ZapA from Bacillus thuringiensis is a cell division protein. The site considered here is mostly helical, running from the middle of the chain to its C-terminal end, with a small contribution from a strand near the N-terminus.

Target sequence: MSQQKGKKSRINVEIYGQQYSVVGDESTSHIRMVAAIVDDKMRELNAKNPSLDTSRLAVLTAVNVIHDYIKLKEEHEKLKESMTKKGME

The binder is an antibody Fv with a heavy chain (HC) and a light chain (LC), starting from: VH: EVQLVQSGAEVKKPGSSVKVSCKASGGTLSGYFVSWVRQAPGQGLEWMGGILPVSGTTNYAQKFQGRVTITADESTSTAYMELSSLRSEDTAVYYCARGDSVDPFYQFELLSWGQGTLVTVSS VL: NFMLTQPHSVSESPGKTVTISCTRSSGKGKLPFVYWYQQRPGSAPTTVIYRDDKRPSGVPDRFSGSIDSSSNSASLTISGLKTEDEADYYCQSYSVWKKIVVFGGGTKLTVL

Here is the predicted structure of the unmutated complex.
Amino acid sequence: MSQQKGKKSRINVEIYGQQYSVVGDESTSHIRMVAAIVDDKMRELNAKNPSLDTSRLAVLTAVNVIHDYIKLKEEHEKLKESMTKKGME
Amino acid sequence: EVQLVQSGAEVKKPGSSVKVSCKASGGTLSGYFVSWVRQAPGQGLEWMGGILPVSGTTNYAQKFQGRVTITADESTSTAYMELSSLRSEDTAVYYCARGDSVDPFYQFELLSWGQGTLVTVSS
Amino acid sequence: NFMLTQPHSVSESPGKTVTISCTRSSGKGKLPFVYWYQQRPGSAPTTVIYRDDKRPSGVPDRFSGSIDSSSNSASLTISGLKTEDEADYYCQSYSVWKKIVVFGGGTKLTVL
């Protein structure tokens, strides 16, 4: 007997002037927010690198977002450690 | 449910400073970004800045850069906003507000609000 | 930086429905998550909608939020208006990358 897996959301979003169909496990509102964050970053980086085509701009955006994620992951681990120490005291 | 309790009303002279406190009860401030928002009489809400207490990292609205200092004391779960060189235009109710998420993509949410602190600047 | 534009005032009769708009009117970026606050006279703001369309516990389901991507705007809709809904309403969003919070100018709702 097969079971239907959890519901996935599908939404069309606009990112840097282009339409994409995005699928994920999160709500349509969450997917819309992610698309807006990516769009905003692409516009920021384009202002700093106006000669990049869209393909290269997208790669540069991915690099920058992953860099920011790694930094935030490090901050999150420090927070978890701080909360553990406070709980023990 | 976290409650944010602010210090009492203040009357100040032009040119002085004011420091408003915001204490969390029923929760902590440590990993949650705490914002300060003011509202002049008959006017809208205006974000001043905030702090992430665990790191001490602050962000200030450009309008207040250089006049506002936001700090936090993790041991007392209290955030502070100090505004210097007060003018009559600084007469307002000052609110603190906090979100419920430690996630950096949601950290600027304003979900819990303090009761407000009236600061009157009069000559 | 971007700005959020709201109508200065709206009015409607008890039992009817009102919609308050919030438009990102400057810059080219898309509107991020939108939050809505109710403020009654003499009181602190309270959150009625977070993350576009979610209601905190205790907020009646006659309050709803929505996004119109084509106009880069958000809407707060209040159905079955009651006299107690008379208040100022603010939208708010933020920029994750610039780390700033932006409020709309506020909308005074009058229930006639």

None of these binders has been made or tested, so all structures and effects on binding are predictions. Numbering runs sequentially along each chain, not by an antibody scheme, and residues without an HC or LC label belong to ZapA. Each design is compared with the parent sequence, meaning the best one so far.

The first design is HC Ser30→Tyr, in CDR-H1, where the serine only grazes Leu79, Ser82 and Lys86. The mutation is expected to make little difference, and the parent sequence stays. The tyrosine rests against Ser82 and Met83, but that added contact brings no clear advantage.

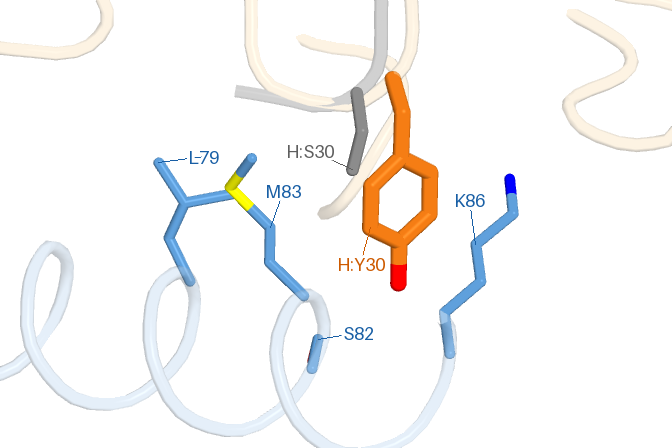
HC Ser30→Tyr beside Leu79, Ser82, Met83 and Lys86, with the old side chain gray, the new one orange and target residues blue. Here and below, any dashes link polar atoms that lie close in one sampled model; the text counts only contacts that most of the models share.

Next comes LC Asp52→Tyr + LC Trp97→His. The CDR-L2 aspartate hydrogen-bonds to Ser29 and forms a salt bridge with Arg32. The CDR-L3 tryptophan hydrogen-bonds to the Ile37 backbone and lies against Ile37, Asp40, Lys41, Val65 and Asp68. This pair is expected to hurt and is dropped. The binder can no longer be placed reliably, and either the lost charge pair or the smaller ring could be responsible.

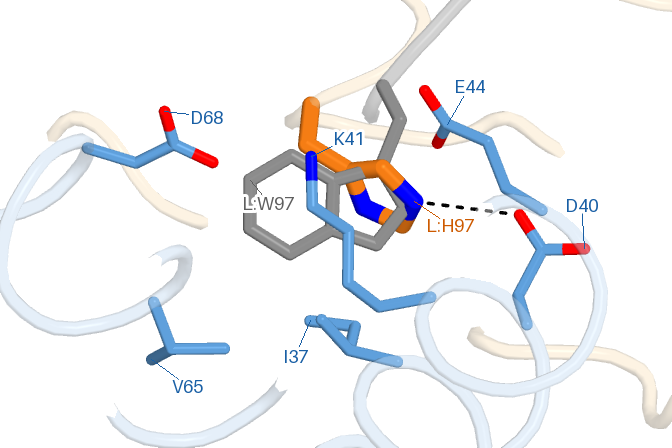
LC Trp97→His with Ile37, Asp40, Lys41, Glu44, Val65 and Asp68.

LC Phe33→Tyr adds a hydroxyl to a CDR-L1 ring that sits on Met33. Predicted binding is essentially unchanged, so the phenylalanine remains. The tyrosine reaches Ser29 as well as Met33, while neighboring contacts come and go. There seems to be room for the hydroxyl but little need for it.

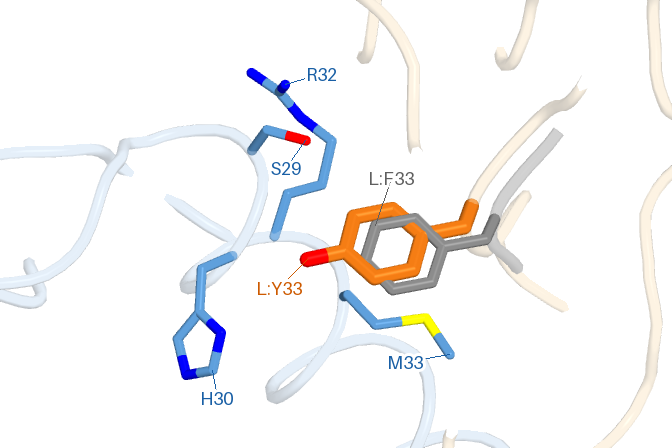
LC Phe33→Tyr near Ser29, His30, Arg32 and Met33.

In LC Lys30→His + LC Phe33→Leu + LC Trp97→Asp, both of those aromatic positions change along with a CDR-L1 lysine, which forms a salt bridge with Glu14 and also touches Ala36 and Asp39. The combination is expected to hurt and is set aside. No dependable bound structure emerges. An aspartate near acidic Asp40 and Asp68 is plausibly repelled, though its effect cannot be separated from the others.

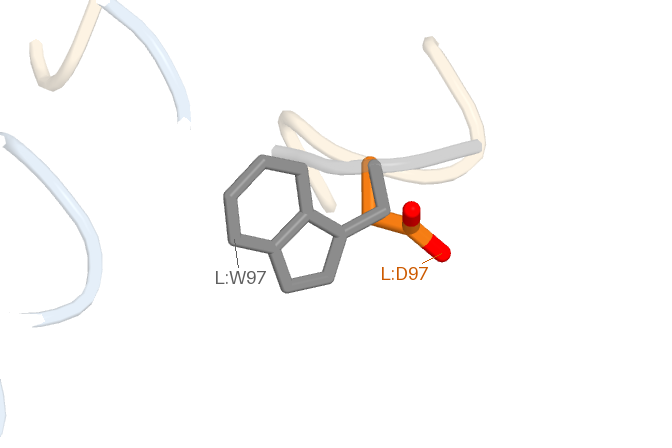
LC Trp97→Asp, with the old binder overlaid on the new pose and no target residue near enough to draw.

LC Leu31→Phe + LC Trp97→Gln alters a CDR-L1 residue whose backbone hydrogen-bonds to Arg32, together with the tryptophan on Ile37 and Val65. These mutations are expected to hurt, leaving the parent sequence in place. The new contacts are uncertain. Glutamine can donate a hydrogen bond but lacks tryptophan's broad face, which may explain the result, as might the extra bulk in CDR-L1.

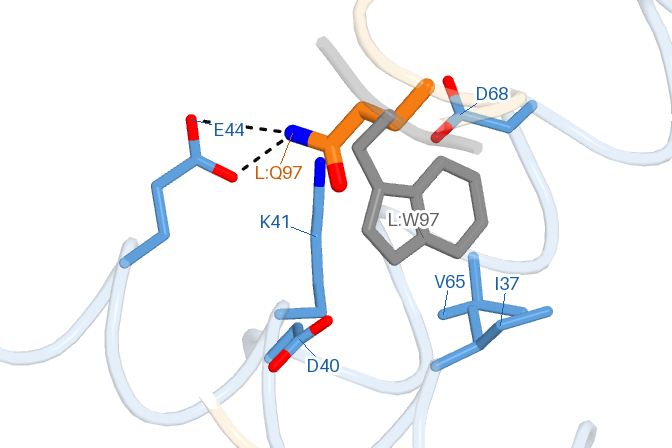
LC Trp97→Gln shown with Ile37, Asp40, Lys41, Glu44, Val65 and Asp68.

LC Lys30→Gly removes the side chain that meets Glu14, Ala36 and Asp39. On its own, this mutation is expected to hurt, and it is not kept. The binder's position is again unresolved. Glycine offers neither a charge for Glu14 nor a carbon chain for Ala36, and it may also loosen the loop.

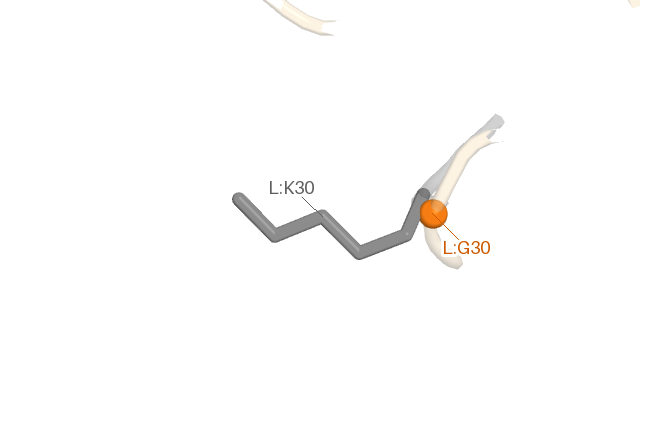
LC Lys30→Gly, with the old binder superimposed on the new pose and no target residue within drawing range.

The design HC Val54→Tyr + HC Val102→Thr + HC Phe105→Ile spans CDR-H2 and CDR-H3. Both valines touch Leu79, and the phenylalanine touches Ile37. Together the mutations are expected to help greatly, and this becomes the parent sequence. HC Tyr54 lies along Lys78 and Leu79 and hydrogen-bonds to the Lys78 backbone. HC Thr102 only skims His76 and Leu79, while HC Ile105 settles on Met33. The tyrosine's wider coverage of the helix is an appealing explanation, but any of the three could contribute.

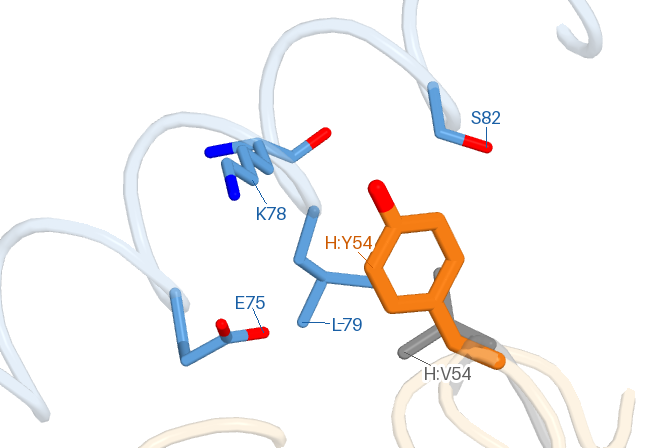
HC Val54→Tyr alongside Glu75, Lys78, Leu79 and Ser82.

Within CDR-L3, LC Ser95→Arg + LC Val101→Ile replaces a serine that brushes Asp40 and a valine with no consistent target contact. The pair is expected to help, and both are carried forward. LC Arg95 leans on Asp40 and forms a salt bridge with it, whereas LC Ile101 stays out of steady contact. The new charge pair is the likelier cause, although an indirect effect of the isoleucine is possible.

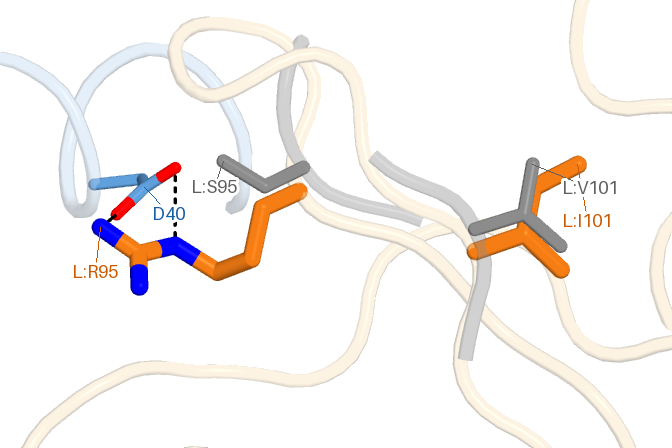
LC Ser95→Arg + LC Val101→Ile with Asp40.

LC Lys30→Gly + LC Phe33→Met + LC Tyr94→Ala follows. In the current parent sequence, the lysine engages Glu14 and Ala36, the phenylalanine covers Ser29, His30 and Met33, and the tyrosine just reaches Met33. This design is expected to hurt badly and is discarded. The glycine retains only a faint touch on Ala36, the methionine keeps Ser29 and Met33 but not His30, and the alanine has no lasting contact. The missing Glu14 salt bridge probably matters, given the earlier result for glycine alone, and losing the rings may add to the cost.

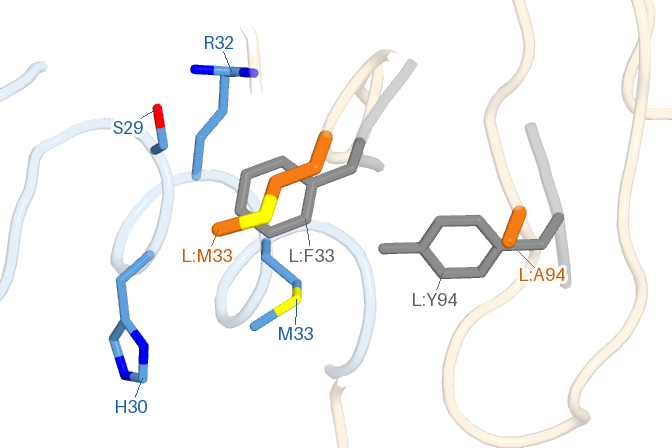
LC Phe33→Met + LC Tyr94→Ala near Ser29, His30, Arg32 and Met33.

Both chains change in HC Gly31→Val + HC Tyr54→Val + LC Lys30→Tyr. The CDR-H1 glycine lightly touches Leu79, the tyrosine lies on Lys78, Leu79 and Ser82, and the lysine pairs with Glu14. The mutations are expected to hurt considerably, so the parent sequence holds. With no trustworthy bound arrangement, the reason is a guess: the design gives up a ring at one end of the site and a positive charge at the other.

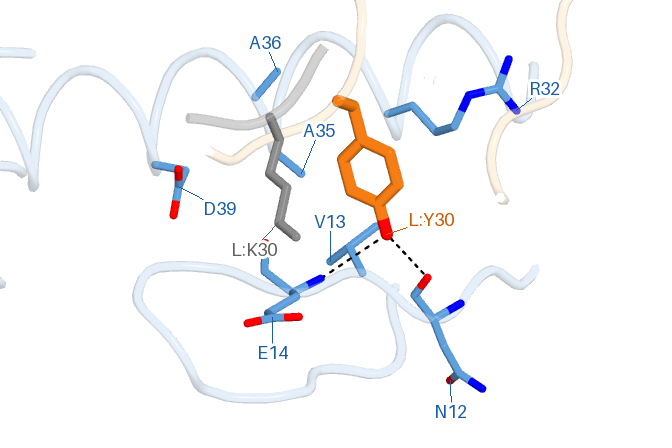
LC Lys30→Tyr among Asn12, Val13, Glu14, Arg32, Ala35, Ala36 and Asp39.

LC Leu31→Ile + LC Arg95→Leu involves the residue whose backbone bonds to Arg32 and the arginine paired with Asp40. It is expected to hurt a great deal and goes no further. LC Ile31 preserves the backbone bond, but LC Leu95 hardly meets Asp40, and LC Trp97 loses its hold on Ile37 and Lys41. Leucine cannot complement an acid, and the disturbance appears to spread along CDR-L3, though the isoleucine may share the blame.

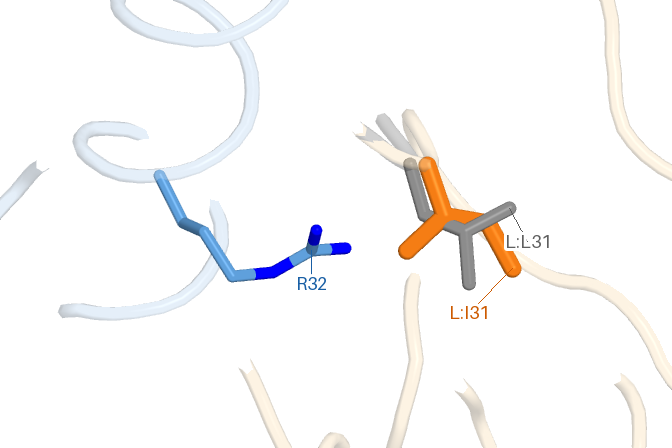
LC Leu31→Ile next to Arg32.

With LC Lys30→Asn + LC Trp97→Lys, the partner of Glu14 becomes neutral and the ring over Ile37 and Val65 becomes a flexible, charged chain. The two are expected to hurt severely, and neither is adopted. The complex is too uncertain to assign contacts. Asparagine cannot make the salt bridge, and lysine probably substitutes poorly for a flat ring, even with acids nearby.

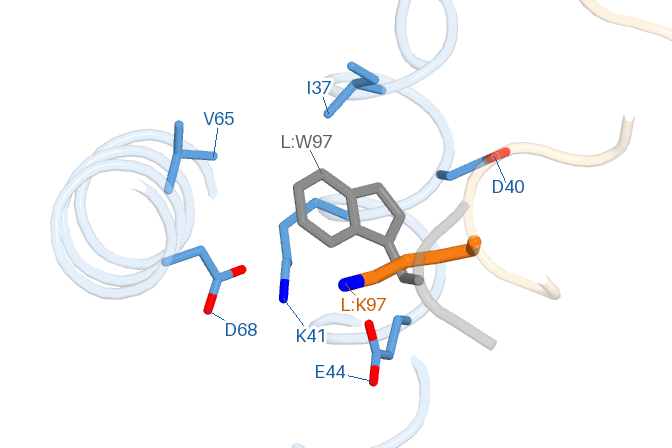
LC Trp97→Lys with Ile37, Asp40, Lys41, Glu44, Val65 and Asp68.

HC Ser30→Tyr now appears on the current parent sequence, where the serine makes only glancing contact with Leu79. Here it is expected to help, and it is kept. The ring nestles against Leu79, Met83, Lys86 and Met88, and the residue hydrogen-bonds to Ser82. HC Thr102 also gains Met83 and HC Pro104 gains His76, although HC Tyr54 loses its bond to the Lys78 backbone. Since the same mutation was neutral earlier, the intervening changes may position the heavy chain so that this ring fits more snugly.

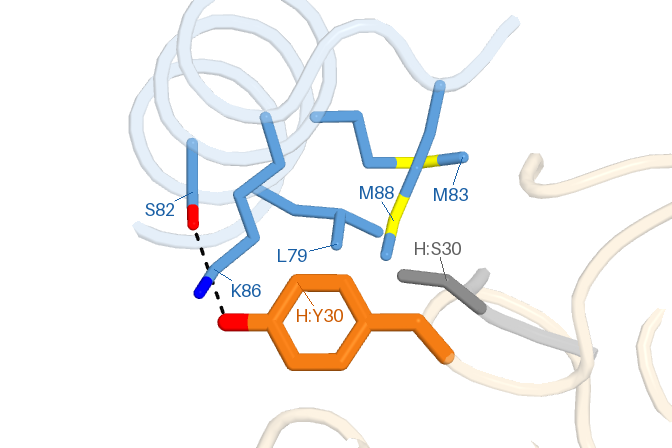
HC Ser30→Tyr beside Leu79, Ser82, Met83, Lys86 and Met88.

HC Tyr30→Ser + LC Lys30→Thr takes that ring off the C-terminal patch and swaps the lysine on Glu14 and Ala36. The design is expected to hurt substantially and is rejected. The serine scarcely reaches Leu79, Met83 and Lys86. The threonine hydrogen-bonds to the Glu14 backbone and touches Arg32, Ala35 and Ala36, but these contacts apparently cannot offset the combined loss of ring and salt bridge.

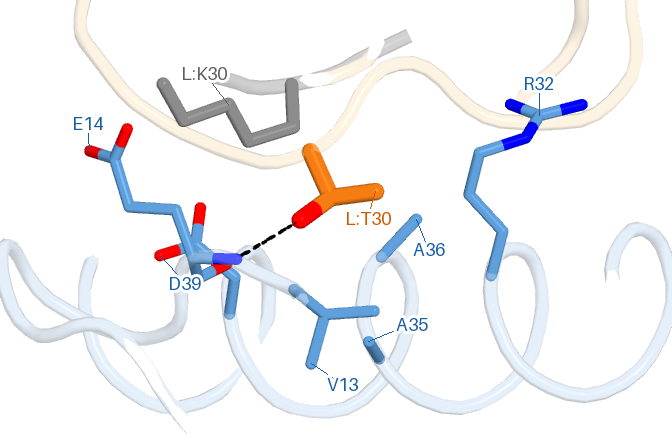
LC Lys30→Thr among Val13, Glu14, Arg32, Ala35, Ala36 and Asp39.

The best design overall therefore carries HC Ser30→Tyr + HC Val54→Tyr + HC Val102→Thr + HC Phe105→Ile + LC Ser95→Arg + LC Val101→Ile. Its interface is modelled with confidence, and it is predicted to bind far better than the starting Fv.

Its sequence is: VH: EVQLVQSGAEVKKPGSSVKVSCKASGGTLYGYFVSWVRQAPGQGLEWMGGILPYSGTTNYAQKFQGRVTITADESTSTAYMELSSLRSEDTAVYYCARGDSTDPIYQFELLSWGQGTLVTVSS VL: NFMLTQPHSVSESPGKTVTISCTRSSGKGKLPFVYWYQQRPGSAPTTVIYRDDKRPSGVPDRFSGSIDSSSNSASLTISGLKTEDEADYYCQSYRVWKKIIVFGGGTKLTVL

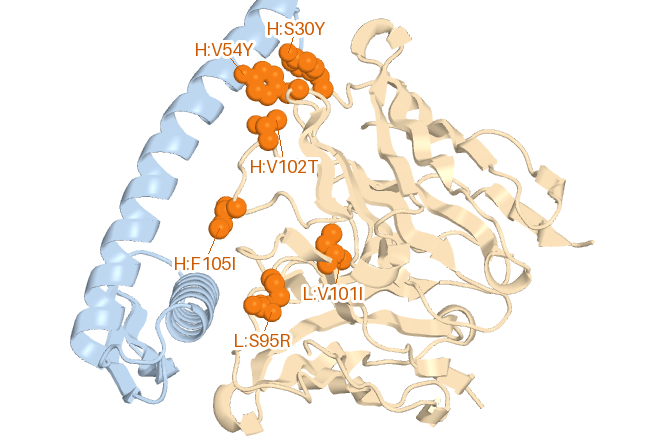
The whole final complex, with ZapA pale blue, the binder pale orange and side chains that differ from the start as orange spheres.

Against ZapA, the predictions favor aromatic bulk on the C-terminal helix and matched charges across the rest of the site. HC Tyr30 and HC Tyr54 cover the region around Leu79, with the caveats that the former helps only in the later background and the latter never changes alone. On the light chain, the favored pattern has long, positive side chains at LC 30 and LC 95, facing Glu14 and Asp40, and an acid at LC 52 facing Arg32. It also keeps a broad tryptophan at LC 97 over Ile37 and Val65, and a ring at LC 33 over Met33.

The predictions argue against removing LC Lys30, where a lone mutation gives the clearest evidence. They also disfavor every design that puts a smaller polar or charged residue in place of LC Trp97, or that neutralizes LC Asp52 or LC Arg95, although those mutations always come with others.